Student: The target is UPF0102 protein OPDIPICF_00575, from a BD1-7 clade bacterium.

Target sequence: MLTDGIVIRLGTNTKTIGDYYEDVALDFLKEQGCQLVTRNFHSRRGEIDLIVKDDKTLVFVEVRFRRNPNYGSPLDTVTKDKQVKLTACAQYFLQTQAKYQHYECRFDAISITGDPDHLDIDWIKQAFVANS

Starting minibinder: SFRDNVREFIREYPDLVKGDPRAERAYRRMKELYAELDAANLLGTKAGQRRMMGIVLDVDELVNAKIAREEAANQ

Predicted starting complex, target first:
């Protein structure tokens, strides 16, 4: 029933728009020499947009998009709530993937701004450091 | 697929745009562009997807602005 859902607009903005900009981010990372490991990794504790290899480092990537960079909070930061979820989800990934347990790991963000014909892509390496 | 994601977006928005003439007009233009690009077999191309996403973002912004005005009016 859309009547009750209209008040909060759940799901519509994030799925269609998010999927498109995750593809943009993945193409960018591949152009930079990264290799895709998996995308849209889900666990009970959270989800990770992209997991890639950057040389010998396993990278957990958060993708952010904002059409106008002058509105909202800074895109080069990851909120504390998101950091907790990403860290828990990454720990689960490593626990279930023996071949990556010896890799050094990093949490990056890809910030995308602008219109589809003129995007600005900023790769923020080590957007935060996870506390063990 | 991109085609399926845009089709789902179109299906979810008719009630969200209702009552705002600017949003309704942008929504109709979005459906027209989708039909044109689909008929021309351009939804699989990067250029077609960029054109399509431009109007998807326009509709989304108008709907978000409508909702923000409605929320402010309840204060």
């Amino acid at each position: 029933m859309l009547t009750d859902g209209i008040v909060i607009r759940l799901g519509t903005n994030t799925k269609t728009i998010g999927d498109y900009y995750e593809d943009v981010a993945l193409d960018f990372l591949k152009e930079q020499g990264c290799q895709l490991v998996t995308r849209n990794f889900h666990s009970r504790r959270g989800e990770i947009d992209l997991i890639v290899k950057d040389d010998k480092t396993l990278v957990f990537v958060e993708v952010r998009f904002r059409r106008n960079p002058n509105y909202g909070s800074p895109l080069d930061t990851v909120t504390k709530d998101k950091q907790v979820k990403l860290t828990a989800c990454a720990q689960y990934f490593l626990q279930t993937q023996a071949k990556y347990q010896h890799y050094e790991c990093r949490f990056d963000a890809i910030s995308i701004t602008g219109d589809p014909d003129h995007l600005d892509i900023d790769w923020i390496k080590q957007a935060f450091v996870a506390n063990s | 697929s991109f085609r399926d994601n845009v089709r789902e977006f179109i299906r979810e928005y008719p009630d969200l745009v209702k009552g705002d003439p600017r949003a309704e007009r942008a929504y109709r233009r979005m459906k027209e562009l989708y039909a044109e690009l689909d008929a021309a077999n351009l939804l699989g191309t990067k250029a077609g997807q960029r054109r399509m996403m431009g109007i998807v973002l326009d509709v989304d912004e108008l709907v978000n602005a409508k909702i923000a005005r409605e929320e402010a009016a309840n204060q």

The structures and binding effects we discuss are inferred by computation, not observed.

What is the net effect on binding of mutating the binder's Gly54 to Lys?

Tutor: A predicted gain, so this design becomes the parent. Glycine, in helix 3, only grazes the target's Arg67 and Pro116. Lysine rests against Pro116 and forms a salt bridge with neighbouring Asp117, so a longer side chain probably helps by reaching this target loop.

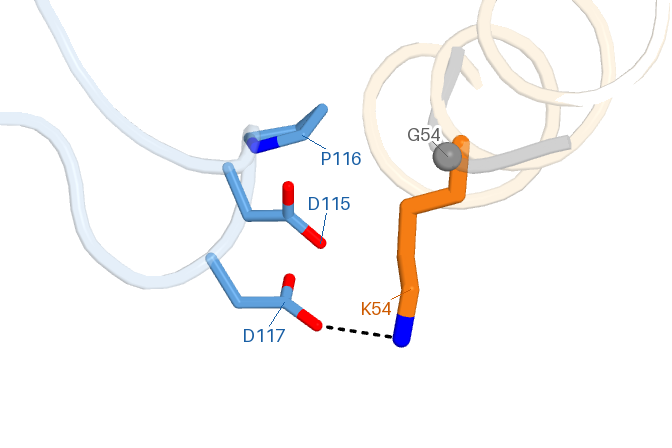
Gly54 to Lys near the target's Asp115, Pro116 and Asp117, with the old side chain gray, the new one orange and target residues blue. Here and below, any dashes link polar atoms that lie close in one sampled model; the text goes by what most predictions agree on, which may be fewer bonds.

Student: How would you characterise Pro14 to Glu?

Tutor: As favourable in the predictions, and it joins the parent. Neither residue keeps contact with the target, although the binder's adjacent Tyr13 now meets target Thr14. Removing a proline may relax helix 1, but that is an inference.

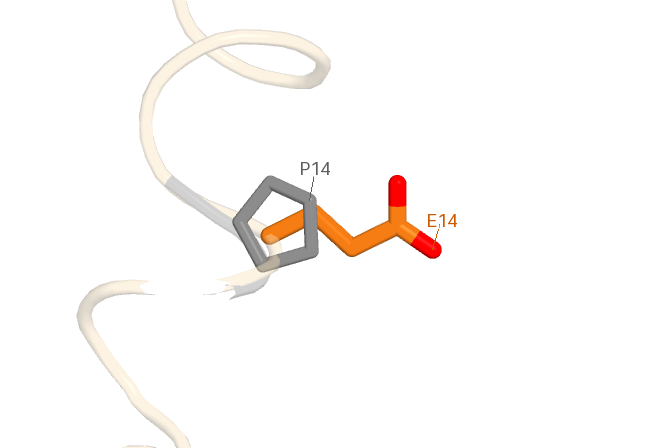
Pro14 to Glu, with no target residue near enough to draw.

Student: Is a design combining Arg29 to Glu, Asn41 to Gly and Lys54 to Gln likely to gain or lose affinity?

Tutor: Neither, by prediction, so the parent stays. Binder positions 29, in helix 2, and 41, in a loop, make no lasting target contact. Gln54 keeps the contact with target Pro116 but loses the salt bridge to Asp117, hinting that reach matters more here than charge.

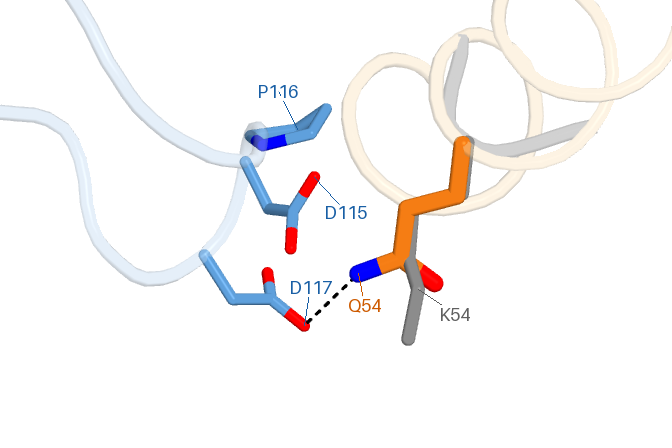
Lys54 to Gln beside the target's Asp115, Pro116 and Asp117.

Student: Would Asp60 to Ser hurt the binder's grip?

Tutor: No, predicted binding holds steady, and the parent is unchanged. Aspartate, in helix 3, leans on target Ile17, which the smaller serine only brushes. The binder's Tyr13 loses its hydrogen bond to target Arg9, while its Phe9 picks up target Thr14. These changes may offset each other.

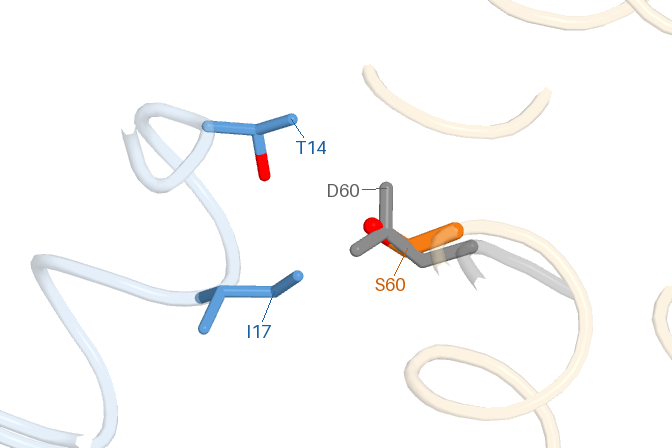
Asp60 to Ser with the target's Thr14 and Ile17.

Student: What outcome is expected from Arg50 to Asn, Glu61 to Tyr and Asn64 to Gln together?

Tutor: Greatly diminished predicted binding, so all are dropped. Helix 3 gives up salt bridges from Arg50 to target Asp117 and from Glu61 to target Arg67. The binder shifts, and Asn50 hydrogen-bonds to target Tyr20, Tyr61 meets target Thr3, and Gln64 hydrogen-bonds to target Thr12. Lost charge pairing is a plausible cause, but no single mutation can be blamed.

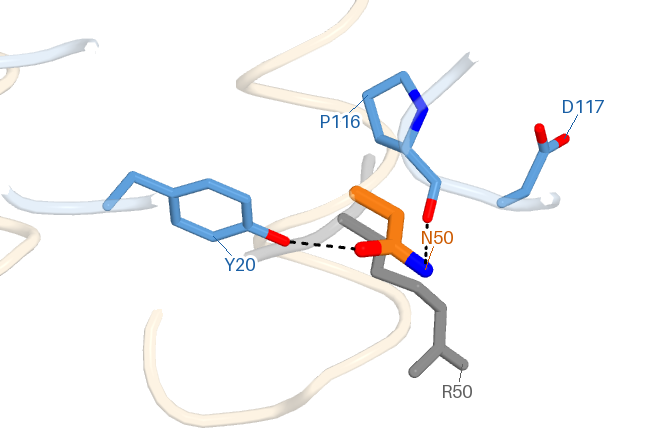
Arg50 to Asn with the target's Tyr20, Pro116 and Asp117.

Student: Would Asn5 to Gln count as affinity maturation?

Tutor: No, it sharply erodes predicted affinity, and the parent keeps Asn5. From helix 1, asparagine hydrogen-bonds to the target's Lys15 and Asp19 and makes a backbone hydrogen bond with Thr16. Glutamine bonds to Gly18 and Asp19 instead, and the binder moves, taking its Val56 and Leu57 off target Ile17. One extra methylene seems enough to upset the fit.

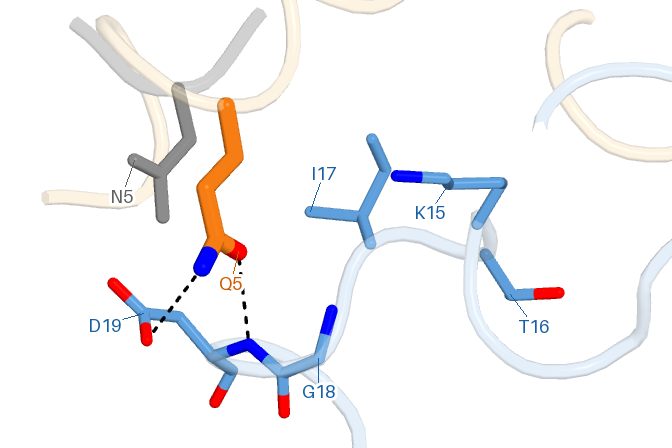
Asn5 to Gln along the target's Lys15, Thr16, Ile17, Gly18 and Asp19.

Student: What is the net effect of Leu57 to Phe?

Tutor: A large predicted loss, so Leu57 stays. This helix 3 leucine nestles among the target's Ile17, Phe65, Arg67 and Pro116. With phenylalanine, the binder cannot be placed reliably, so there are no new contacts to interpret. The rigid ring may be too bulky.

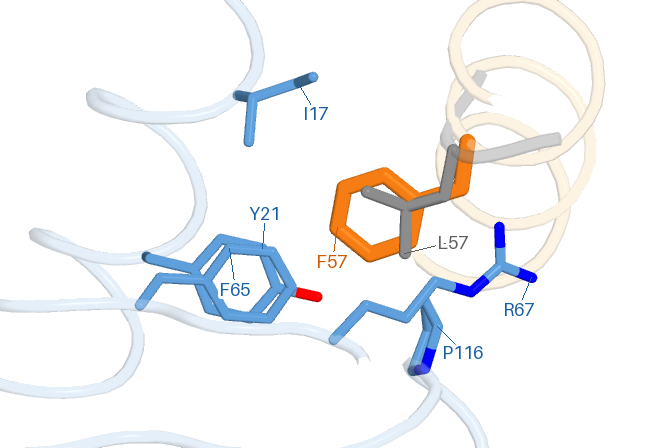
Leu57 to Phe among the target's Ile17, Tyr21, Phe65, Arg67 and Pro116.

Student: How does Leu16 to Ile affect binding?

Tutor: It is predicted to be neutral and is not adopted. Both side chains, in helix 1, just skim target Arg9, so different branching probably matters little.

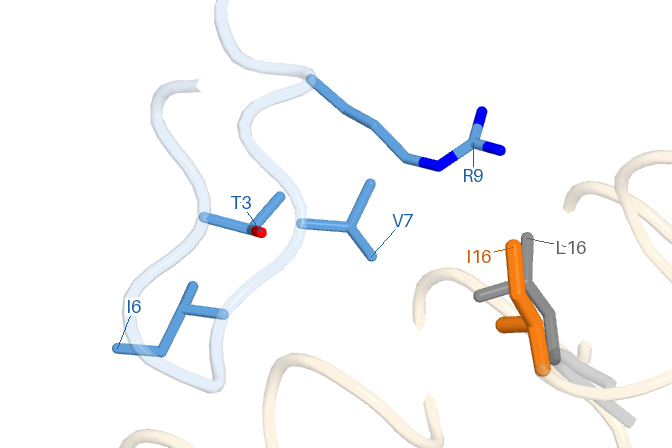
Leu16 to Ile near the target's Thr3, Ile6, Val7 and Arg9.

Student: Does Asp58 to Gly stand to gain or lose affinity?

Tutor: It is expected to lose a great deal, so it is discarded. Aspartate forms a salt bridge with target Arg67, which glycine hardly reaches. The binder's Tyr13 also lets go of target Arg9, and its Val56 of target Ile17. Besides removing the charge, flexible glycine may loosen helix 3.

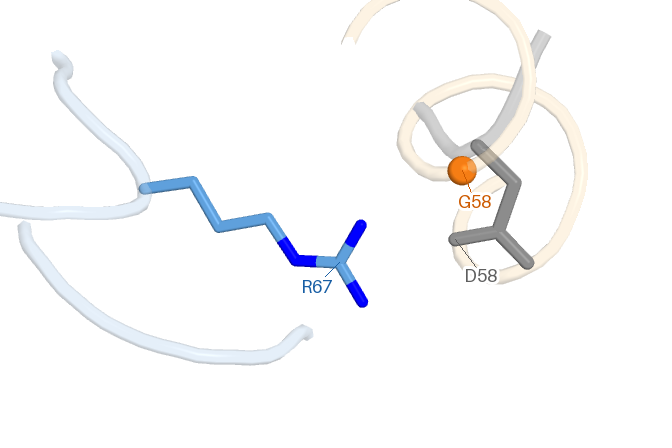
Asp58 to Gly opposite the target's Arg67.

Student: Would Phe2 to Lys, Asp15 to Trp and Leu16 to Asp together weaken the grip?

Tutor: Yes, severely in the predictions, and the parent stands. In helix 1, Phe2 lies against target Tyr20, whereas Lys2 forms a salt bridge with target Asp23. Asp16 pairs with target Arg9, and position 15 stays out of contact. The new salt bridges may not repay the lost aromatic packing, though the mutations cannot be judged separately.

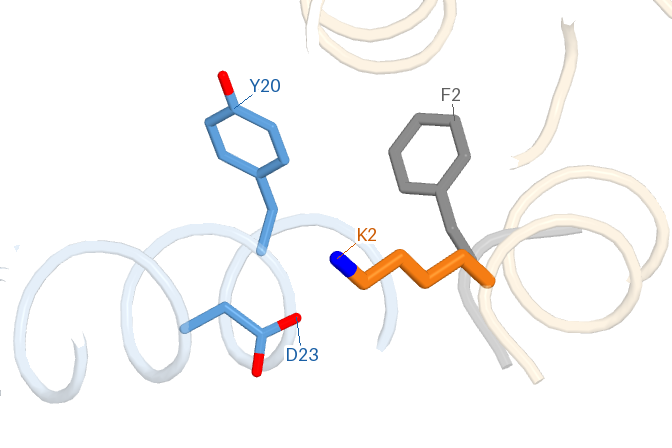
Phe2 to Lys with the target's Tyr20 and Asp23.

Student: What do you expect from Leu57 to Glu?

Tutor: Diminished binding is predicted, so leucine remains. Glutamate still touches the target's Phe65 and Pro116 and hydrogen-bonds to Tyr21, but leaves Ile17 and Arg67. A charge is probably costly in this largely nonpolar site. Since phenylalanine also fares poorly, both size and hydrophobicity appear to matter.

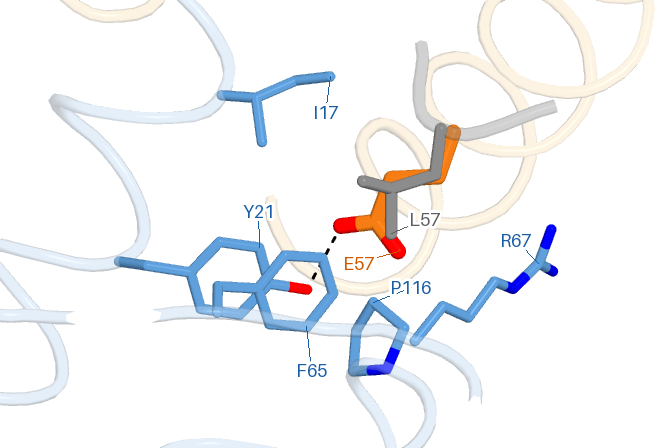
Leu57 to Glu among the target's Ile17, Tyr21, Phe65, Arg67 and Pro116.

Student: Is Asp58 to Trp an affinity-maturing mutation?

Tutor: No, predicted affinity falls, and it is set aside. Tryptophan makes no stable target contact, and the binder's Val56 again leaves target Ile17. Both the tiny and the bulky replacement forfeit the salt bridge to target Arg67, suggesting that the acid itself matters.

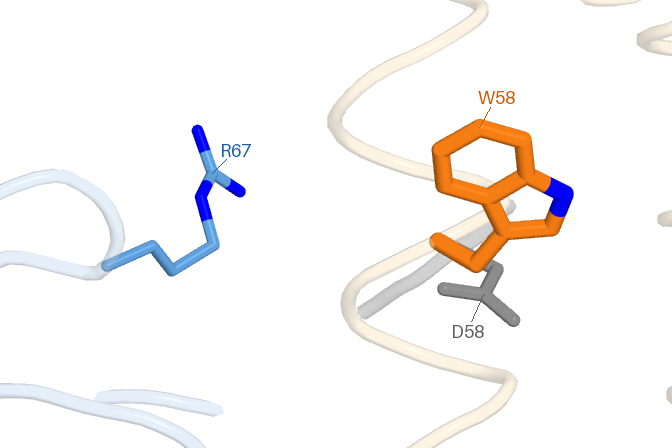
Asp58 to Trp opposite the target's Arg67.

Student: What is the net effect of Glu8 to Asp, Gln49 to Lys and Glu61 to Gln?

Tutor: Essentially none is predicted, so we keep the parent. Binder position 8 stays clear of the target, and 49 only grazes its Tyr20. Gln61 replaces the salt bridge to target Arg67 with a hydrogen bond. The binder's Leu57 gains a backbone hydrogen bond with that arginine, while its Tyr13 leaves target Thr14. A neutral polar partner seems adequate at 61, at least in this combination.

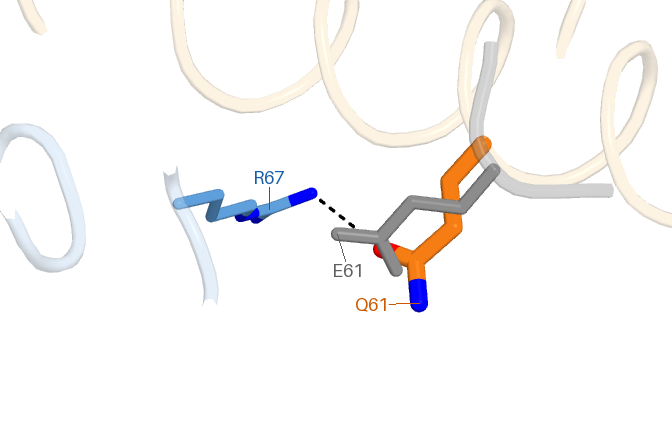
Glu61 to Gln beside the target's Arg67.

Student: How would you describe the effect of Phe9 to Trp?

Tutor: Unfavourable for predicted binding, so Phe9 stays. Phenylalanine, in helix 1, sits against target Thr16. Tryptophan hydrogen-bonds to it and also reaches the target's Asn13 and Ile17, but the binder's Asn5 loses its hydrogen bonds with Thr16 and Asp19. The larger ring seems to gain contacts at its neighbour's expense.

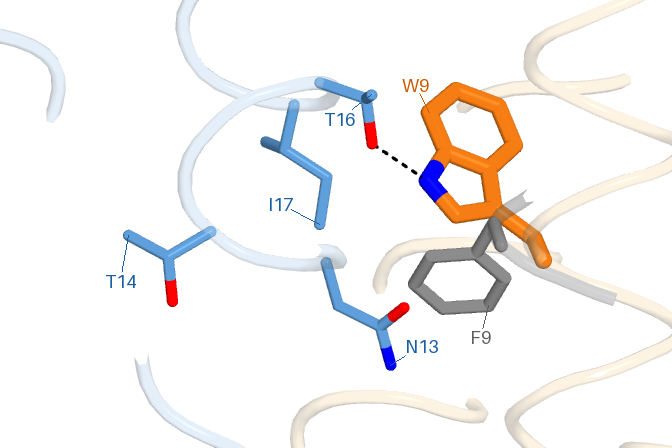
Phe9 to Trp with the target's Asn13, Thr14, Thr16 and Ile17.

Student: Are Val6 to Pro, Phe9 to Arg and Glu12 to Ala together likely to raise or lower affinity?

Tutor: They lower predicted affinity greatly and are left behind. Pro6 loses valine's faint touch on target Thr16, position 12 makes no lasting contact either way, and the binder's Arg9 hydrogen-bonds with the target's Asn13 and Thr16. The binder repositions, its Phe2 leaving target Tyr20 and its Asn5 leaving Thr16. Proline may distort helix 1, but its role is not isolated.

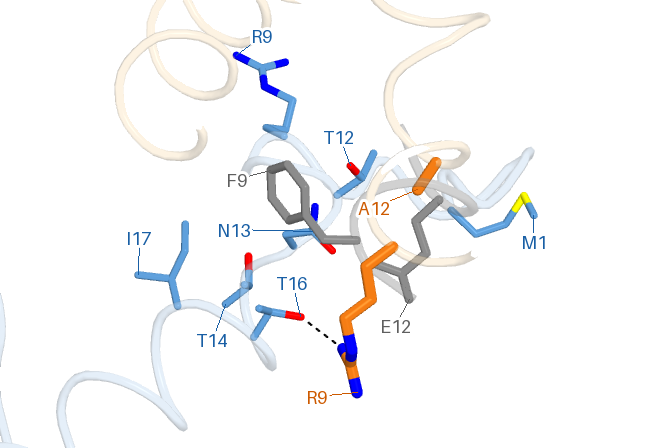
Phe9 to Arg and Glu12 to Ala near the target's Arg9, Thr12, Asn13, Thr14, Thr16 and Ile17.

Student: Would Tyr13 to His, Arg25 to Glu and Val56 to Ile hurt the grip?

Tutor: No, they are predicted to improve it, and this becomes the parent. His13 keeps tyrosine's hydrogen bond to target Arg9 but sheds its packing against Arg9 and Thr14. Position 25, in helix 2, remains out of contact. Ile56, like valine, meets target Ile17, and the binder's Asn64 now hydrogen-bonds to target Arg9. The larger isoleucine may fit more snugly, but the contacts do not show which mutation helps.

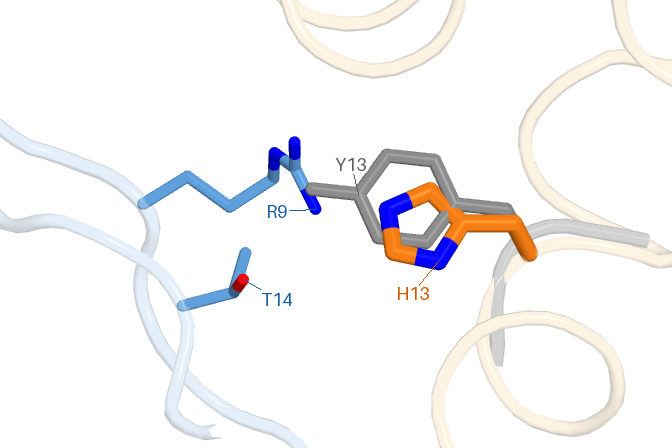
Tyr13 to His with the target's Arg9 and Thr14.

Student: Which design is best overall?

Tutor: That one, which is predicted to bind far better than the start. It carries Tyr13 to His, Pro14 to Glu, Arg25 to Glu, Gly54 to Lys and Val56 to Ile.

Final sequence: SFRDNVREFIREHEDLVKGDPRAEEAYRRMKELYAELDAANLLGTKAGQRRMMKIILDVDELVNAKIAREEAANQ

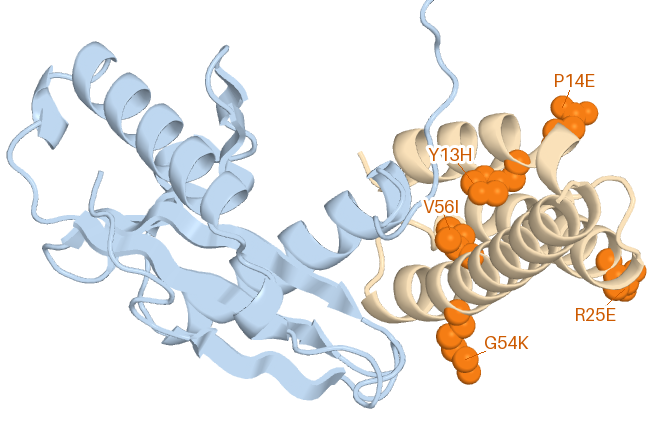
The final complex, with the target pale blue, the binder pale orange and side chains that differ from the start as orange spheres.

Student: What does this target want from a binder?

Tutor: The predictions favour a nonpolar centre on helix 3, with Leu57 among the target's Ile17, Phe65, Arg67 and Pro116, and the binder's Met53 and Ile56 also against Ile17. Around it, they favour an acid at 58 and an acid or amide at 61 for target Arg67, and a long side chain at 54 for target Pro116. The binder's Arg50 and Lys46 pair with the target's Asp117 and Asp27, though neither is tested alone.

On helix 1, they favour the short amide of Asn5 for the target's Thr16 and Asp19, Phe9 against Thr16, and probably Phe2 against Tyr20. Target Arg9 takes polar partners from the binder's His13, Asp60 and Asn64, although serine is tolerated at 60.

They disfavour extra bulk at binder positions 5, 9 and 57, a negative charge at 57, losing the acid at 58, and probably proline within helix 1. New contacts tend not to pay when they displace these anchors.